Antibody Fv designs against Shock protein A from Caudoviricetes

Target sequence: MAILKKLVAFIRAKLGTFVAKNTTIEDQYTEAANILIDKITQLRVSHVKSVNEEKRILALAIEKDKLAESKEKEIRRLLAENMNVETHAKLGLLYRRTAAALREKAAGYAAMREEIERKVVELDDARLDLAVKLEYIRETRSAADLGISSADDVIELASLAKVSVDDITMKVETFNGAEPGTTTTTADVQEYLASLK

Starting heavy (HC) and light (LC) chains, each numbered sequentially: VH: QVQLQQSGPELVRPGVSVKISCKGSGHTSTGYSIHWVRQSHVKSLEWIGVIVPSNGLNNYNQRFKGKATMTVDKSSSTAYLELARLTSEDSAIYYCSRIGYIMYMGLTYWGQGTTLTVSS VL: DIMLTQSPLSLPVSLGDQASISCRSSQGLLDRRGNNSLEWYLQKPGQSPKLLIYKASNRASGVPDRFSGSGSGTDFILKISRVEAEDLGVYYCFQTLDLPFTFGGGTKLEIK

Backbone model:
């Protein structure tokens, strides 16, 4: 209820500014179409970012696994020499847990990418419908033939698209994912060492 | 009508930086994405990148990462392209452009171009 | 990155000739709606590029009907049925399927 009232007030403020800048229905439809296309562009940029971050994070996970493998060879050598391995085991376990957390973070980017793709389809559908109407209005110089007496619906659509796309792209920009747990128990370390045999 | 006005020609020495401006006017809302394109004798037209003014989101063609920096000043509706560590290979005409509205008509609005000459 | 290869690099013609310019993409340019994300631009000497064709085959506003685009997937052609002096310049194809957007290398249309 209060959230809906705030959304309505936000849309009304945007509507007033939009109408002041675009005096004809044709101009208002043109501006709404421009906003939809611009927000699709913004989503495409965010999509590329999510793909690039996923690749970078997976490469880091591979690096951590390689560090763990190197440490595990060292641990096996030290065990064969009856030397203390406790700190080495803690570090090896940290590398393995870090790699797992990085792969979970990469899955987070994949989920955000799916949301972006759905939103692109939604906005492209809205753009196509608007583009057909605008082509008719420009060819005939008449919105009235389509039963259109105002552009309020398309202005609202463009305003909501702007808000939703900014939110989606902000999520991608600020995504940190879960950090690996750094708490290790003696049992965790012992289980890890047993797995190395 | 949408117009993109670019800053004037630049003649500079190698090693310096230059900052090209692109100011929008007409029916333009603030915050529209700006694309940058360069044109040289060697590679003809090359897409440099796009910048989204509302939050600074950008994407660069990999060839221009480290060379080009795109920024915007939303209050003045002005986009900037900064080119660093100039060499003679950076001599080109630089365009700003904006996508069109209906049917995804591509880069419809173009600035007049800014000629950059880097001479030793 | 999607690579676009144009041919020929230079196309000398006589006025009134038919001209054909080819653009080949390193991957298909169909979007999810079945539209080809390929555009054609003409740049006349001393001018900014001007959009001629979008979605491979649709003429932009004010473009004469002697210009036609065709093709699908990876192979695209721009045809000019009767070349006029105002058609001279450099033609570029351009893809907008994926970032980074990319241009073809250009085809110069010039008088023999």
């Amino acid at each position: 209820m209060a959230i809906l009232k705030k959304l309505v007030a936000f849309i009304r403020a945007k509507l007033g500014t939009f109408v002041a800048k675009n005096t004809t229905i044709e101009d208002q439809y043109t501006e709404a179409a421009n906003i939809l296309i611009d927000k699709i562009t913004q989503l495409r940029v965010s999509h590329v970012k999510s793909v690039n971050e996923e690749k970078r994070i997976l490469a880091l996970a591979i690096e951590k696994d390689k560090l763990a493998e190197s440490k595990e060879k060292e641990i096996r050598r030290l065990l064969a020499e009856n030397m203390n391995v406790e700190t080495h085991a803690k570090l090896g376990l940290l590398y393995r847990r870090t790699a797992a957390a990085l792969r979970e973070k990469a899955a987070g980017y994949a989920a955000m990418r799916e949301e972006i793709e759905r939103k692109v389809v939604e906005l492209d559908d809205a753009r196509l419908d608007l583009a057909v109407k605008l082509e008719y209005i420009r060819e005939t110089r008449s919105a009235a033939d389509l039963g259109i007496s105002s552009a309020d619906d398309v202005i609202e659509l463009a305003s909501l698209a702007k808000v939703s796309v900014d939110d989606i792209t902000m999520k991608v920009e600020t995504f940190n994912g879960a950090e690996p747990g750094t708490t290790t128990t003696t049992a965790d370390v012992q289980e890890y060492l047993a797995s190395l045999k | 009508q949408v117009q993109l006005q670019q800053s004037g020609p630049e003649l500079v020495r190698p090693g310096v930086s230059v900052k090209i401006s692109c100011k929008g006017s007409g029916h333009t809302s603030t915050g529209y994405s700006i694309h940058w394109v360069r044109q040289s004798h060697v590679k003809s037209l090359e897409w440099i990148g796009v910048i989204v003014p509302s939050n600074g989101l950008n994407n660069y063609n990999q060839r221009f990462k480290g060379k080009a920096t795109m920024t915007v000043d939303k209050s003045s509706s002005t986009a900037y392209l900064e080119l660093a560590r100039l060499t003679s290979e950076d001599s080109a005409i630089y365009y700003c452009s904006r996508i069109g509205y209906i049917m995804y008509m591509g880069l419809t609005y173009w600035g007049q171009g800014t000629t950059l000459t880097v001479s030793s | 990155d999607i690579m676009l290869t144009q041919s020929p690099l230079s196309l000398p013609v006589s006025l009134g000739d038919q001209a054909s310019i080819s653009c080949r993409s390193s991957q298909g340019l169909l979007d999810r709606r079945g539209n080809n994300s390929l555009e054609w631009y003409l740049q006349k000497p001393g001018q900014s590029p001007k959009l001629l064709i979008y979605k491979a085959s649709n003429r932009a506003s004010g473009v004469p009907d002697r210009f036609s685009g065709s093709g699908s997937g990876t192979d695209f052609i721009l045809k000019i049925s009767r070349v006029e002096a105002e058609d001279l310049g450099v033609y570029y194809c351009f893809q907008t399927l994926d970032l980074p957007f990319t241009f073809g290398g250009g085809t110069k249309l010039e008088i023999k």

All structures and binding effects here are computed predictions, and none comes from experiment.

Design 1, HC Y32->E + HC V52->G + HC S54->R, is predicted to bind far worse than the starting baseline, with no reliable pose. In the baseline, HC Y32 hydrogen-bonds to target E31 and rests against N34 and D38, HC V52 meets target Q42, and HC S54 is peripheral. Glutamate beside these acidic residues may be repelled, and glycine gives up packing, but the effects cannot be separated.

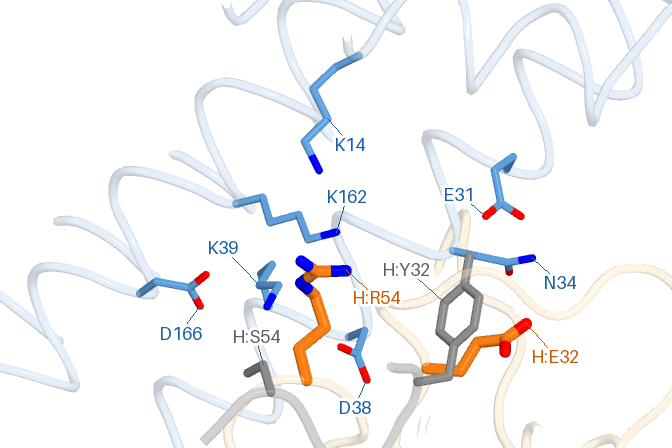
HC Y32->E + HC S54->R overlaid on the baseline pose near target E31, D38 and K39, with old side chains gray, new ones orange and target residues blue. Dashes in these pictures mark polar contacts in a single prediction; the description keeps to bonds found in a majority of the models.

Design 2 is HC L57->R alone, and the modelled interaction gets much weaker, leaving the placement uncertain. The leucine lies against target Q42, V45, T169 and E173. A long, charged arginine probably fits this snug site poorly, despite the nearby glutamate.

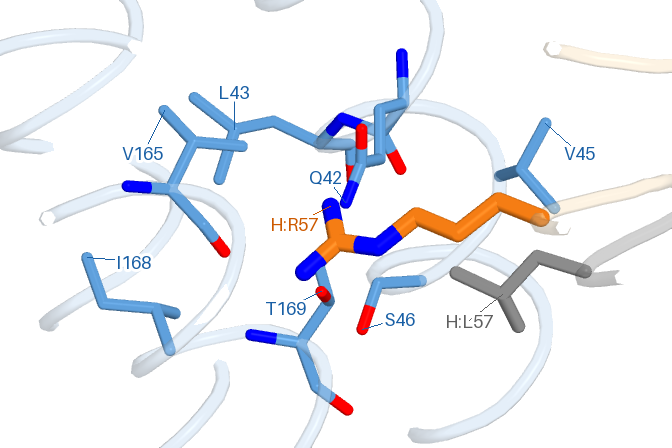
HC L57->R overlaid on the baseline pose near target Q42, V45 and T169.

With HC S33->Q + HC V52->A + LC L97->I, design 3 is predicted to bind much worse and has no dependable pose. HC S33 hydrogen-bonds to target D38 through both backbone and side chain, an arrangement the longer glutamine may not keep. Alanine at HC 52 offers target Q42 less surface, while LC L97 holds target R44 through its backbone, which isoleucine could affect only indirectly.

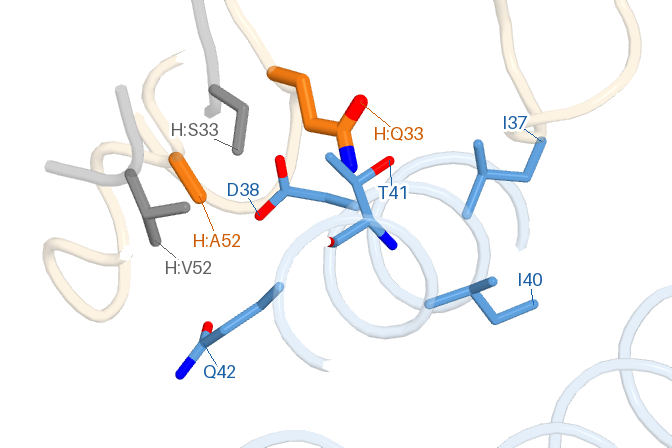
HC S33->Q + HC V52->A overlaid on the baseline pose near target D38, T41 and Q42.

In design 4, HC L57->I + HC N58->R + LC L97->I, the modelled interaction weakens sharply and the pose is unresolved. Isoleucine keeps HC 57 hydrophobic but branches closer to the backbone, so shape may matter against target Q42 and V45. HC N58 only grazes target V45, yet its edit or the one at LC 97 could equally be responsible.

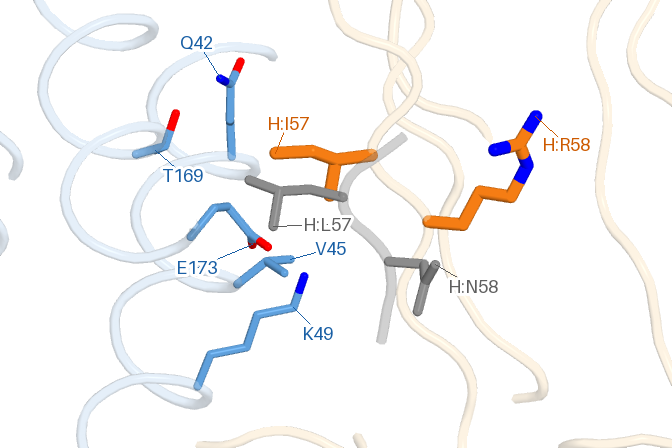
HC L57->I + HC N58->R near target Q42, V45 and K49.

Design 5, HC I102->P, is predicted to bind better and becomes the baseline. Proline keeps the isoleucine's packing on target A131 and L134, reaches A33 and adds a backbone hydrogen bond to R127. HC M103 also bonds to target R127, HC M105 meets target I40, and LC R32 forms a salt bridge with target E117. The rigid ring may hold CDR-H3 in a shape that suits these helices.

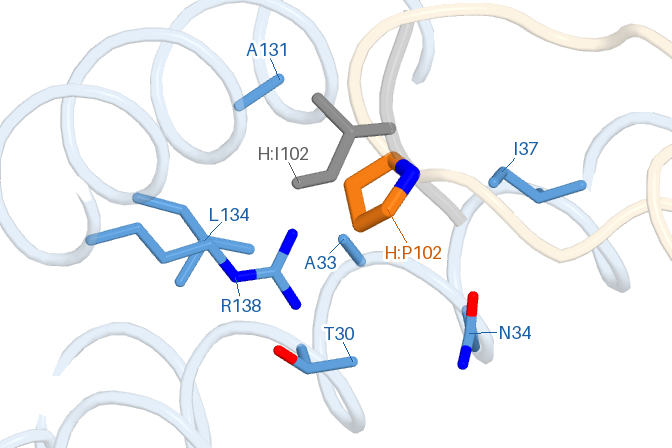
HC I102->P near target A33, A131 and L134.

Design 6 carries HC Y32->I + HC I99->N + LC L99->A and is predicted to bind far worse, without a settled pose. Isoleucine cannot make HC Y32's hydrogen bond to target E31, and asparagine puts a polar group where HC I99 meets target I37. Alanine probably falls short of target R44, V45 and V48, which LC L99 covers. Any of these could contribute.

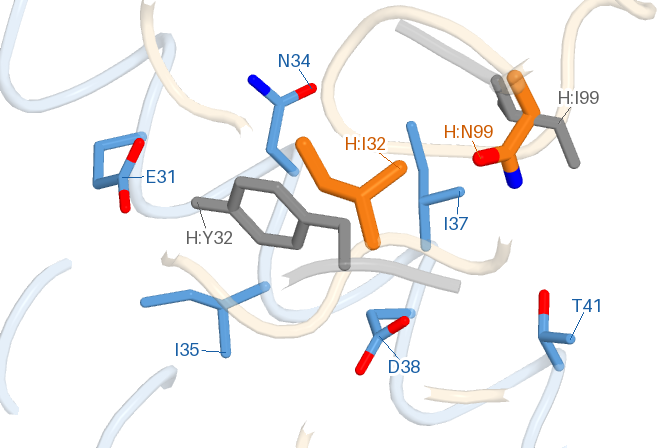
HC Y32->I + HC I99->N overlaid on the baseline pose near target E31, N34 and I37.

For design 7, HC V50->L + HC G100->S + HC P102->L, the modelled interaction is much weaker. HC L50 packs more fully on target T41 and V45, HC S100 makes only glancing contact, and HC Y101 gains a hydrogen bond to target R138. However, HC 102 leaves target A33 and L134, and HC M103 loses target R127, A131 and V132. A rearranged CDR-H3 seems to cost more than the new contacts return.

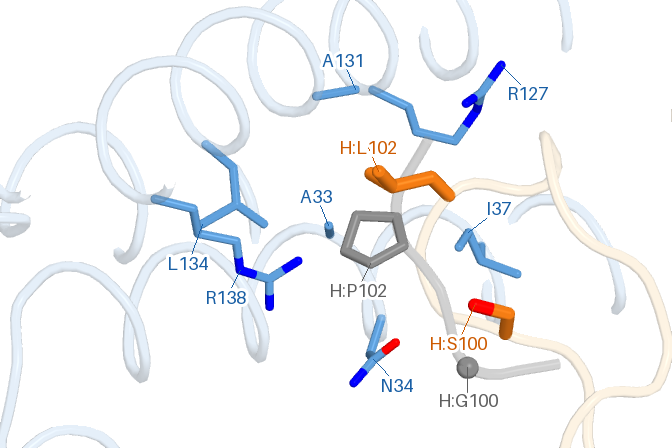
HC P102->L + HC G100->S near target A33, R127, A131 and L134.

HC Y32->N + HC N55->H + LC L99->D, design 8, is predicted to bind far worse, and no clear pose emerges. Asparagine lacks the ring that HC Y32 lays along target N34, I35 and D38. Aspartate at LC 99 brings charge against target V45 and V48, likely a poor trade even beside R44. HC N55 only skims target Q42 and T169, so its part is unclear.

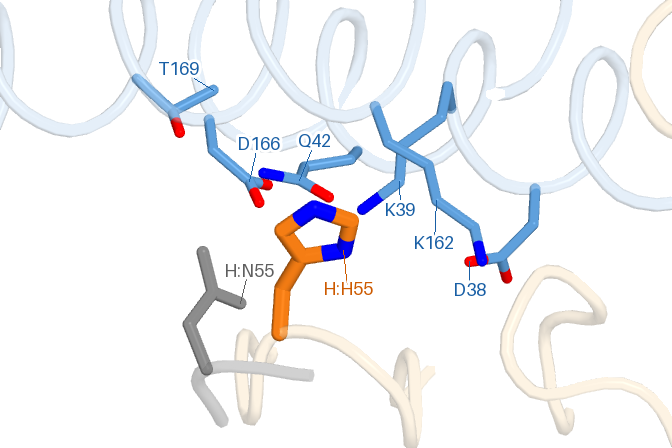
HC N55->H overlaid on the baseline pose near target Q42, D166 and T169.

Design 9, HC V52->F, leaves the modelled interaction about the same, so the baseline stays. Valine touches target Q42, whereas the ring spreads over D38, T41, Q42 and V45. Losses elsewhere may offset this: HC P102 gives up target A33 and its bond to R127, and HC Y32 loses target I35.

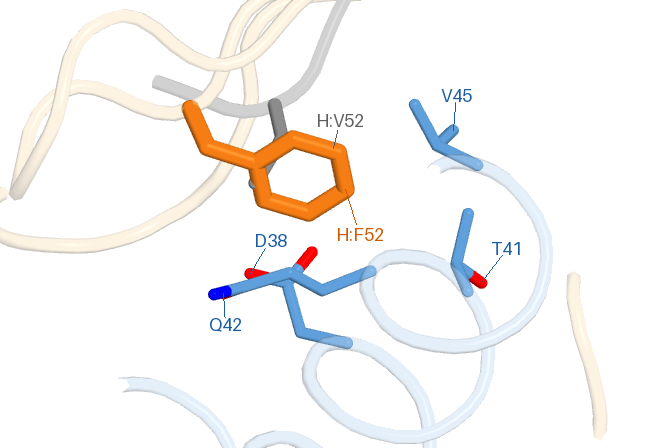
HC V52->F near target D38, T41, Q42 and V45.

With HC S33->A + HC N58->K + LC L99->K in design 10, the modelled interaction gets far weaker and the pose is uncertain. Alanine removes the hydroxyl that HC S33 offers target D38. Lysine at LC 99 replaces hydrophobic packing with a positive charge near target R44 and K49, plausibly causing repulsion. The effect of the edit at peripheral HC 58 is unknown.

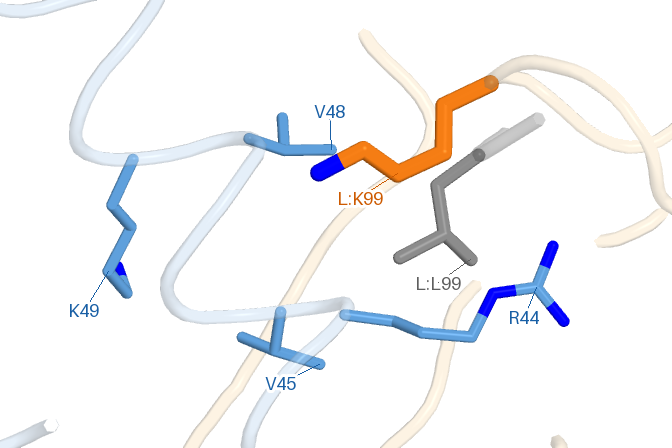
LC L99->K overlaid on the baseline pose near target R44, V45, V48 and K49.

Design 11, HC S33->L + HC G100->A + LC R32->K, is predicted to bind much worse and cannot be placed reliably. Leucine adds bulk near target D38 and T41 and cannot replace serine's side-chain hydrogen bond. Alanine may restrict the loop where HC G100 brushes target N34. Lysine keeps LC R32's charge, though perhaps not its reach to target E117.

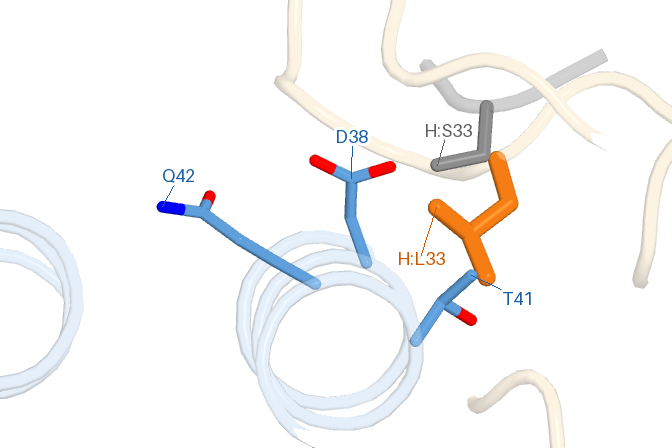
HC S33->L overlaid on the baseline pose near target D38, T41 and Q42.

In design 12, HC P102->R + HC M105->E + LC R33->P, the modelled interaction becomes far weaker, with no trustworthy pose. Charges replace HC P102, which sits on target A33, A131 and L134, and HC M105, which sits on target I37, I40 and R127. These largely nonpolar surfaces probably disfavor them. Proline also cannot form LC R33's salt bridges with target D124 and D125.

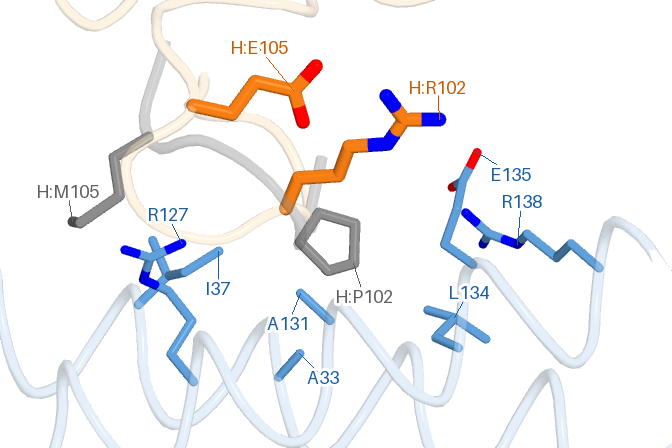
HC P102->R + HC M105->E overlaid on the baseline pose near target I37, R127, A131 and L134.

Design 13 combines HC Y32->N + HC G100->P + LC F101->Y and is predicted to bind far worse, its pose undetermined. It again removes the tyrosine that bonds to target E31. Proline at HC 100 may force an unsuitable bend near target N34, and the LC 101 ring gains a hydroxyl where it packs on target R44. None of these effects is isolated.

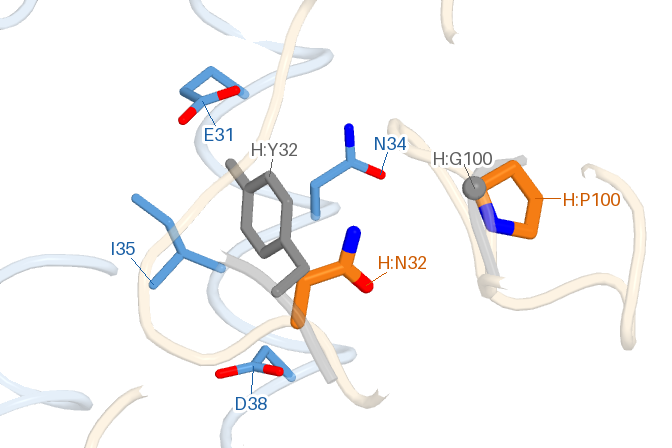
HC Y32->N + HC G100->P overlaid on the baseline pose near target E31, N34 and D38.

With HC V52->F + HC S54->E + LC L99->F, design 14, the modelled interaction gets stronger, and all three edits enter the baseline. HC F52 again spans target D38, T41, Q42 and V45, and LC F99 covers target R44, V45 and V48 as leucine did. HC 54 drops its hydrogen bond to target Q42 and finds no lasting partner, while HC P102 loses target A33, R127 and A131. Since HC V52->F alone was neutral, the gain presumably needs one or both other edits, but the contacts do not show why.

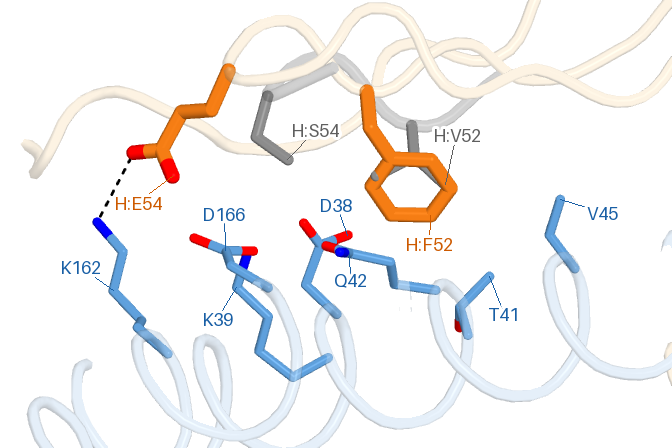
HC V52->F + HC S54->E near target D38, K39, Q42 and V45.

Design 15, HC P53->L, is predicted to bind worse and is dropped. Neither residue keeps contact with the target, so the effect is probably indirect, through CDR-H2 shape. HC Y32 loses target E31 and I35, apparently outweighing a new bond from HC N55 to target Q42 and HC P102's packing on target A33 and I37.

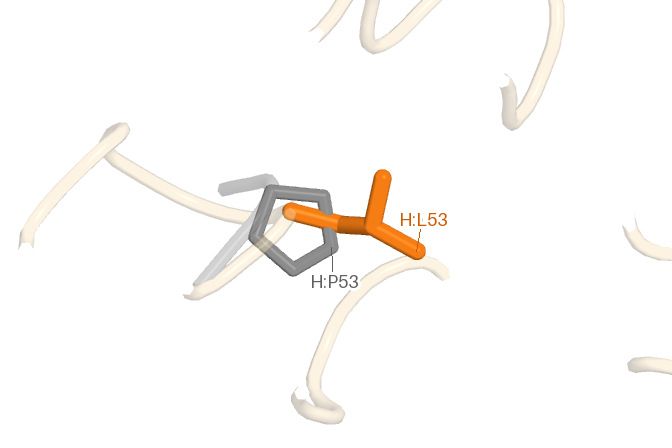
HC P53->L with the baseline binder laid onto the new pose and no target residue close enough to draw.

For design 16, HC V50->Y + HC N59->E + HC Y101->F, the modelled interaction is far weaker. The antibody takes a different pose, with HC Y50 bonding to the backbone of target R76 and packing on L79 and A80. HC E59 only grazes target R76, and HC F101 has no lasting contact. Bulk or charge at HC 50 and 59, both formerly beside target V45, may disfavor the original site.

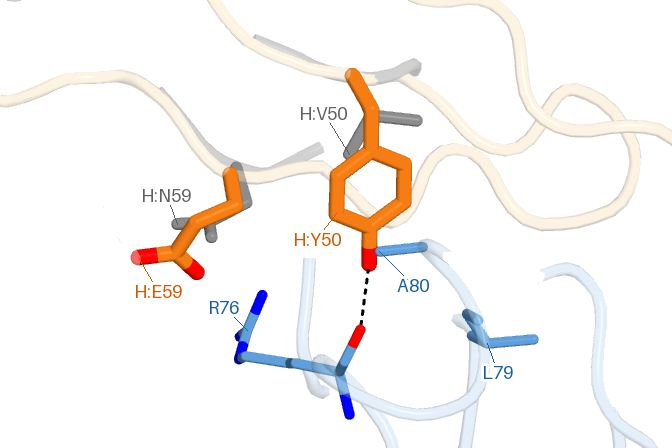
HC V50->Y + HC N59->E near target R76, L79 and A80, with the baseline binder laid onto the new pose.

Design 14 is the best overall, carrying HC V52->F + HC S54->E + HC I102->P + LC L99->F. It is predicted to bind far better than the start, with a confidently modelled interface.

Final sequence: VH: QVQLQQSGPELVRPGVSVKISCKGSGHTSTGYSIHWVRQSHVKSLEWIGVIFPENGLNNYNQRFKGKATMTVDKSSSTAYLELARLTSEDSAIYYCSRIGYPMYMGLTYWGQGTTLTVSS VL: DIMLTQSPLSLPVSLGDQASISCRSSQGLLDRRGNNSLEWYLQKPGQSPKLLIYKASNRASGVPDRFSGSGSGTDFILKISRVEAEDLGVYYCFQTLDFPFTFGGGTKLEIK

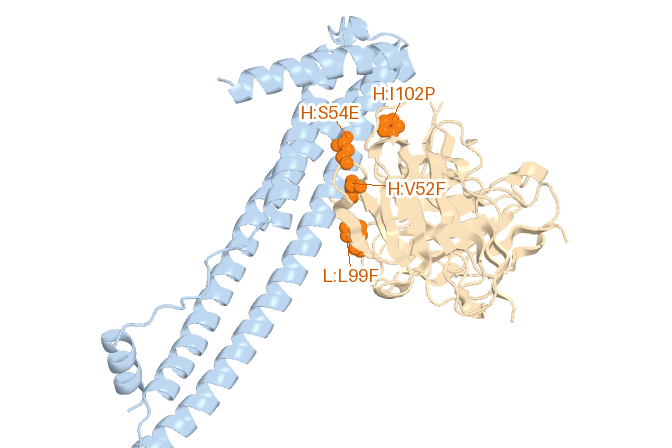
The whole final complex, with the target pale blue, the binder pale orange and side chains that differ from the start as orange spheres.

The predictions favor hydrophobic cover along the target helix around Q42, V45 and V48: leucine at HC 57, phenylalanine or leucine at LC 99, and room for phenylalanine at HC 52. In CDR-H3 they favor proline at HC 102 near target L134, with nonpolar HC I99 and HC M105 on target I37. The polar anchors are HC Y32 on target E31, the small HC S33 on target D38, LC R33 on target D124 and D125, and the backbones of LC T96 and LC L97 on target R44.

The predictions disfavor arginine at HC 57 and leucine at HC 53, each tested alone. Replacing HC Y32, HC S33 or HC G100, shrinking HC 52, or putting charge at LC 99 or HC 102 also looks risky, although that evidence comes only from combined edits.